# Side-chain swaps in a nanobody against a DUF6894 family protein

The target is a DUF6894 family protein from Microvirga: MRYYFNLTNGEVAIRDEEGVDVSDIQMAMIYALEVVEELRAEDSTNSELWRGWRLEIVDAAGRMVQSIPLEAPSVQ

The starting nanobody, numbered sequentially along the chain: QVQLQESGGGLVQAGGSLRLSCAASGSDAEIRVLTWYRQAPGKQREWVATMTSSLITFYASSVEGRFTLSRDNAKNTVYLQMNSLKPEDTAVYYCNLFRDRQEYWGQGTQVTVSS

All structures and binding outcomes here are computed predictions, and none has been measured in an experiment.

Design 1. S54K/N96W is expected to hurt badly. In the parent sequence, Ser54 in CDR2 only grazes target Glu37, and Asn96 in CDR3 only grazes target Met27. With lysine and tryptophan there, the nanobody cannot be placed reliably on the target. Both side chains are much larger, so crowding is plausible, but neither swap can be blamed individually.

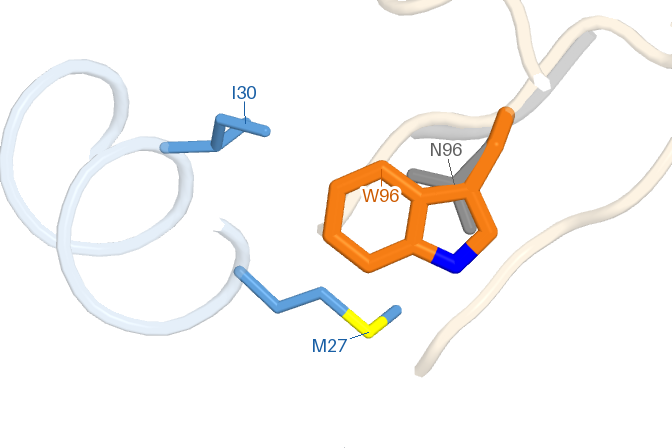
N96W beside target Met27 and Ile30, with the old side chain in gray, the new one in orange and target residues in blue. Here and below, any dashes link polar atoms that lie close in one sampled model; the discussion ignores those that don't recur across predictions.

Design 2. R101M, in CDR3, is computed to be strongly unfavorable. Arg101 reaches an acidic target loop, forming salt bridges with Asp16 and Glu18, hydrogen bonding to the Gly19 backbone and lying against Glu18 and Val20. Methionine keeps none of this and rests on target Tyr31. Binder Arg99 also loses its salt bridge to target Glu34. The loop seems to need the charge and hydrogen-bond donors that arginine supplies.

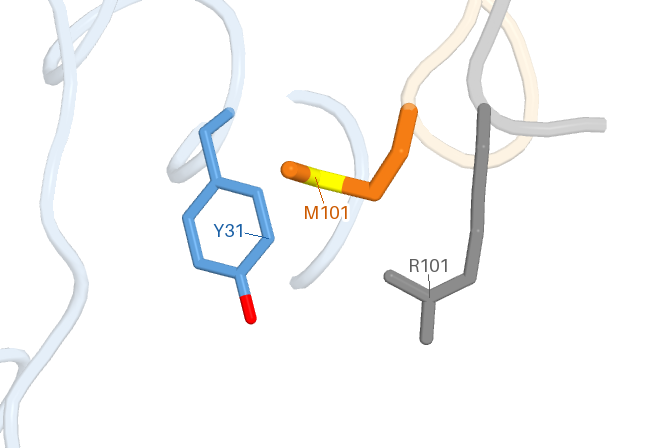
R101M near target Tyr31, with the old binder laid onto the new pose.

Design 3. The CDR2 swap I56V is computed to be about neutral. Neither isoleucine nor valine makes a lasting contact with the target, which fits a missing methyl group going unnoticed. The parent sequence stays as it is.

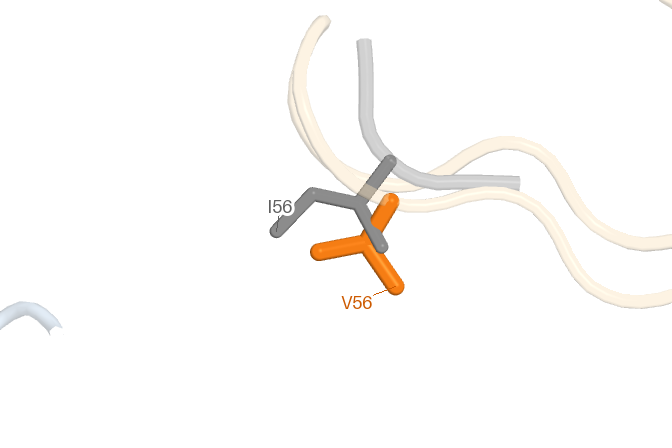
I56V, with no target residue close enough to be drawn.

Design 4. T50A is expected to hurt a great deal. Thr50 in CDR2 makes only a marginal contact with target Ile30, yet the alanine version has no dependable pose. That contact does not explain so large an effect; perhaps the threonine supports the nanobody's own binding face.

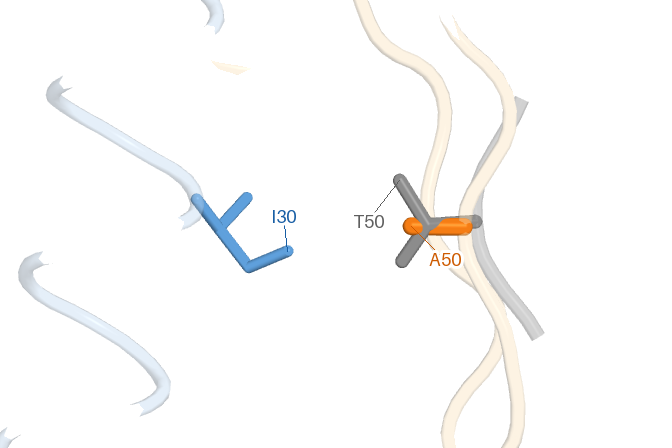
T50A beside target Ile30.

Design 5. With T52I, the computed result is highly unfavorable. Thr52 in CDR2 sits against Glu37 on the target helix, and no convincing complex emerges with isoleucine. Replacing a hydroxyl with a larger hydrocarbon group probably suits the neighboring carboxylate poorly.

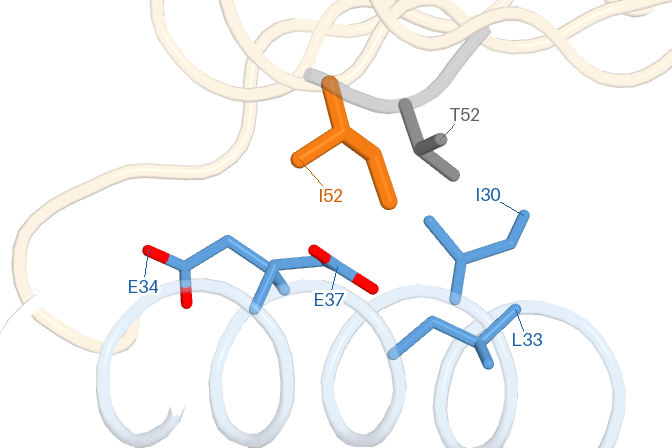
T52I among target Ile30, Leu33, Glu34 and Glu37.

Design 6. S53Q is expected to make little difference. Ser53 in CDR2 hydrogen bonds to target Glu37, whereas glutamine just brushes Glu37 and Ala41. That hydrogen bond appears dispensable here, but the swap offers no gain and serine stays.

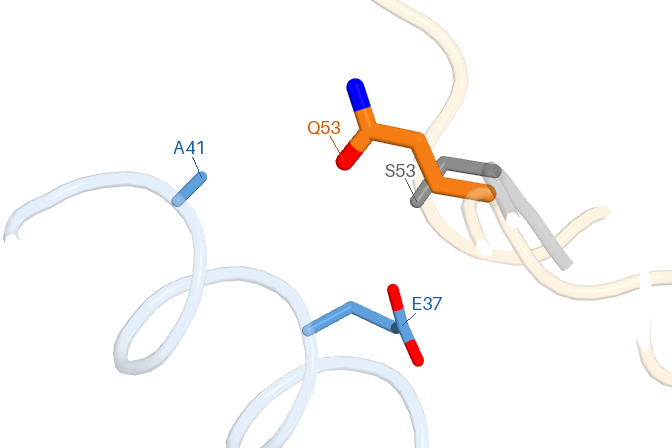
S53Q near target Glu37 and Ala41.

Design 7. F58Y/R101M is computed to be unfavorable. In CDR2, Tyr58 settles against target Leu33, which phenylalanine hardly reached, and binder Ser54 gains a backbone hydrogen bond to target Glu37. Met101 contacts target Val20 and Tyr31 but again gives up the polar bonds to the acidic loop. The penalty is smaller than for R101M alone, suggesting that the tyrosine partly compensates.

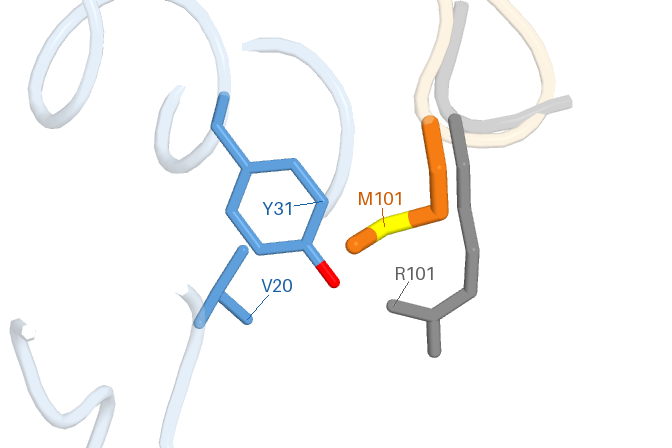
R101M near target Val20 and Tyr31, with the old binder laid onto the new pose.

Design 8. F98E is expected to hurt severely. Phe98 in CDR3 covers a mostly hydrophobic target patch made of Val22, Met27, Ile30 and Tyr31, and also meets Glu34. Glutamate leaves the pose uncertain. The likely trouble is burying a negative charge on a greasy surface, next to another carboxylate.

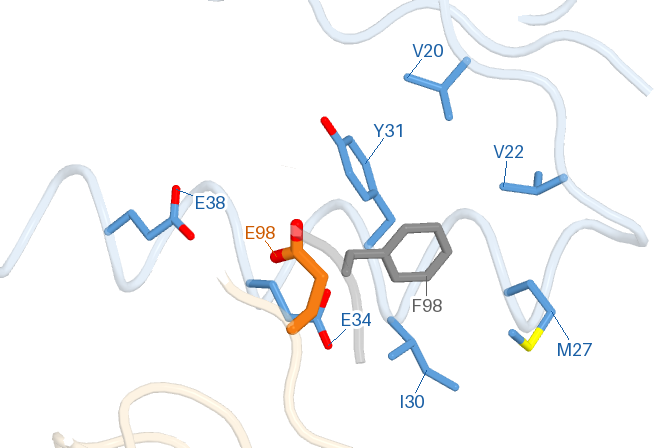
F98E with target Val20, Val22, Met27, Ile30, Tyr31, Glu34 and Glu38.

Design 9. The pair V33E/S54T is computed to be very unfavorable. Val33 in CDR1 nestles against target Leu33, Glu34 and Glu37, with a backbone hydrogen bond to Glu34, while Ser54 lies at the edge of Glu37. The variant has no reliable placement. Repulsion between the new glutamate and the acidic helix is the natural suspect, although the threonine's share is unknown.

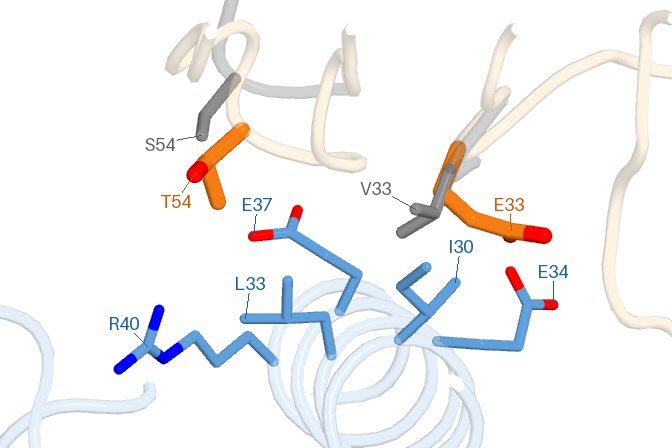
V33E/S54T laid onto the earlier design's pose, with target Ile30, Leu33, Glu34, Glu37 and Arg40.

Design 10. T35S/N96T is expected to help, and becomes the parent sequence. In CDR1, Ser35 has a lighter contact with target Ile30 than threonine did, while Thr96 now rests properly on target Met27. The binder's framework Tyr37 picks up Ile30, and its Ser53 and Ser54 gain backbone hydrogen bonds to target Glu37. The two swaps may together let the helix seat better, but their contributions cannot be separated.

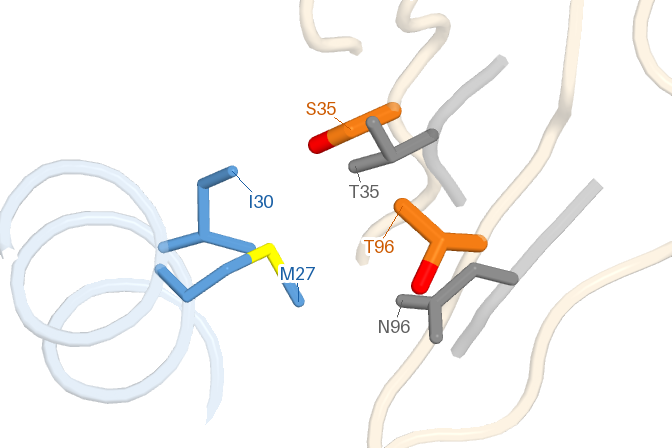
T35S/N96T beside target Met27 and Ile30.

Design 11. F98M/R101P is computed to be unfavorable by a wide margin. Met98 keeps target Met27 and Tyr31 but loses Val22 and Ile30. Pro101 gives up the salt bridges to target Asp16 and Glu18 and the hydrogen bond to Gly19, retaining only a faint touch on Val20. The result fits the earlier losses of Arg101, though the methionine, or proline's constraint on the backbone, could also contribute.

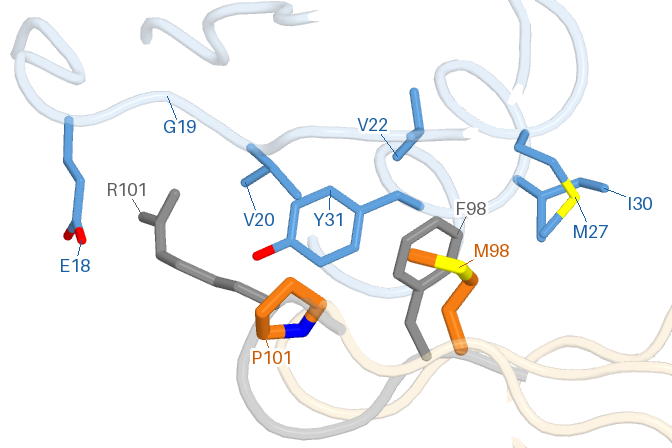
F98M/R101P with target Glu18, Gly19, Val20, Val22, Met27, Ile30 and Tyr31.

Design 12. I56V/F58D is computed to be favorable, and both swaps enter the parent sequence. Val56 remains out of contact. Phe58 had come to lie against target Leu33, but aspartate has no steady partner on the target; elsewhere, binder Tyr37 gains a contact with target Gln26. Since I56V was neutral in an earlier background, F58D is the likelier cause, but the contacts do not really explain the gain.

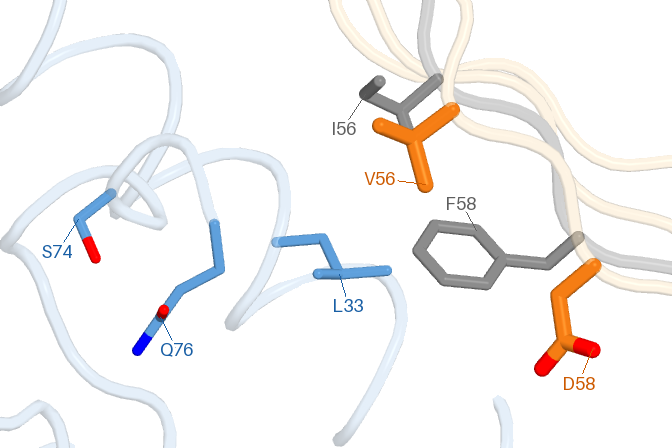
I56V/F58D with target Leu33, Ser74 and Gln76.

Design 13. V33S/F98V is expected to hurt considerably. Ser33 leaves target Leu33, Glu34 and Glu37 and contacts Ile30, while Val98 holds only Ile30 and Tyr31 of the hydrophobic patch. Binder Arg32 loses its salt bridge to target Glu34, and binder Tyr37 trades target Gln26 and Ile30 for Asp24. The grip on the helix appears to have shifted, though this design alone cannot say which swap is responsible.

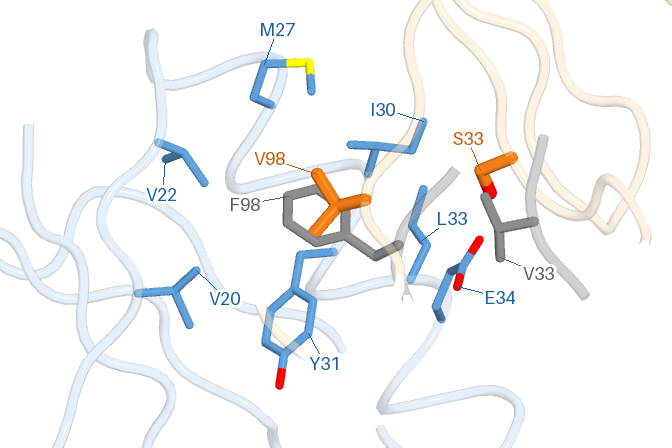
V33S/F98V with target Val20, Val22, Met27, Ile30, Tyr31, Leu33 and Glu34.

Design 14. On its own, F98V is expected to help, and it joins the parent sequence. Valine keeps target Ile30 and Tyr31 while releasing Val22 and Met27. Binder Tyr37 gains a hydrogen bond to the Met27 backbone and binder Glu103 moves against Tyr31, although a few other contacts go, including that of binder Thr96 with Met27. A compact hydrophobic group may leave its neighbors room to settle. The comparison also points to V33S as the damaging swap in design 13.

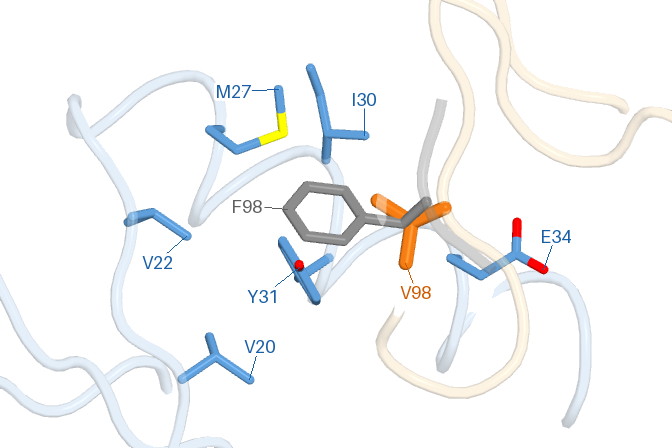
F98V with target Val20, Val22, Met27, Ile30, Tyr31 and Glu34.

Design 15. For V33F/S54H, the computed effect is strongly unfavorable. Phe33 meets the same three target residues as valine: Leu33, Glu34 and Glu37. Ser54 had been hydrogen bonding to target Glu37 and Arg40, and histidine makes no stable contact. Binder Ser35 also loses target Ile30, and binder Tyr37 its hydrogen bond to the Met27 backbone. The lost serine bonds, the ring's bulk or both could account for the result.

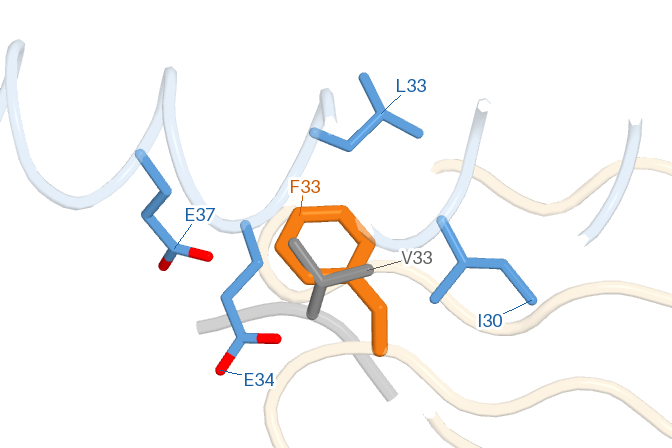
V33F against target Ile30, Leu33, Glu34 and Glu37.

Design 16. V33R is expected to hurt substantially. Arginine forms a salt bridge with target Glu37, hydrogen bonds to the Leu33 backbone and lies along Ile30 and Leu33, but it loses valine's close fit against Glu34 and Glu37. Binder Arg32 exchanges its packing on those helix glutamates at 37 and 38 for a salt bridge to Glu38, and binder Ser35 comes off Ile30. Shape seems to matter more here than complementary charge.

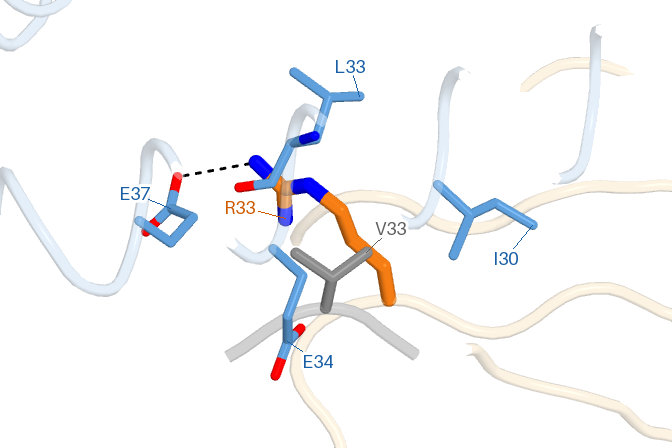
V33R against target Ile30, Leu33, Glu34 and Glu37.

The best overall is design 14, carrying T35S/I56V/F58D/N96T/F98V. It is computed to be far more favorable than the start, with a confidently predicted interface.

Its sequence is: QVQLQESGGGLVQAGGSLRLSCAASGSDAEIRVLSWYRQAPGKQREWVATMTSSLVTDYASSVEGRFTLSRDNAKNTVYLQMNSLKPEDTAVYYCTLVRDRQEYWGQGTQVTVSS

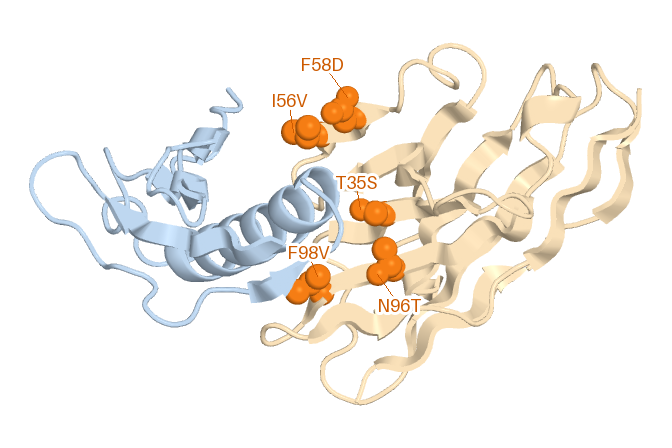
The whole final complex, with the target in pale blue, the binder in pale orange and the side chains that differ from the start as orange spheres.

The predictions favor a binder that covers the hydrophobic part of the target helix with modest side chains and meets the surrounding acids with arginines and hydroxyls. Target Met27, Ile30 and Tyr31 are covered by binder Ser35, Tyr37, Val98, Glu103 and Trp105, with binder Trp47 against target Gln26. Binder position 98 does best as a compact hydrophobic residue, and position 33 as valine, fitted against target Leu33, Glu34 and Glu37. Serine at 35 and threonine at 96 are favored as a pair.

On the polar side, the predictions favor keeping binder Arg101 for the target's Asp16 to Gly19 loop, and Arg32 and Arg99 pair with target Glu34. Binder Thr52 and Ser54 suit the surface around target Glu37 and Arg40, and Thr50 is worth keeping despite its slight contact. Binder positions 53, 56 and 58 appear more forgiving. The swaps to avoid are those that remove Arg101, put glutamate at 98, or replace Val33 with a smaller polar or a charged residue; bulky side chains at 33, 54 and 96 are also suspect.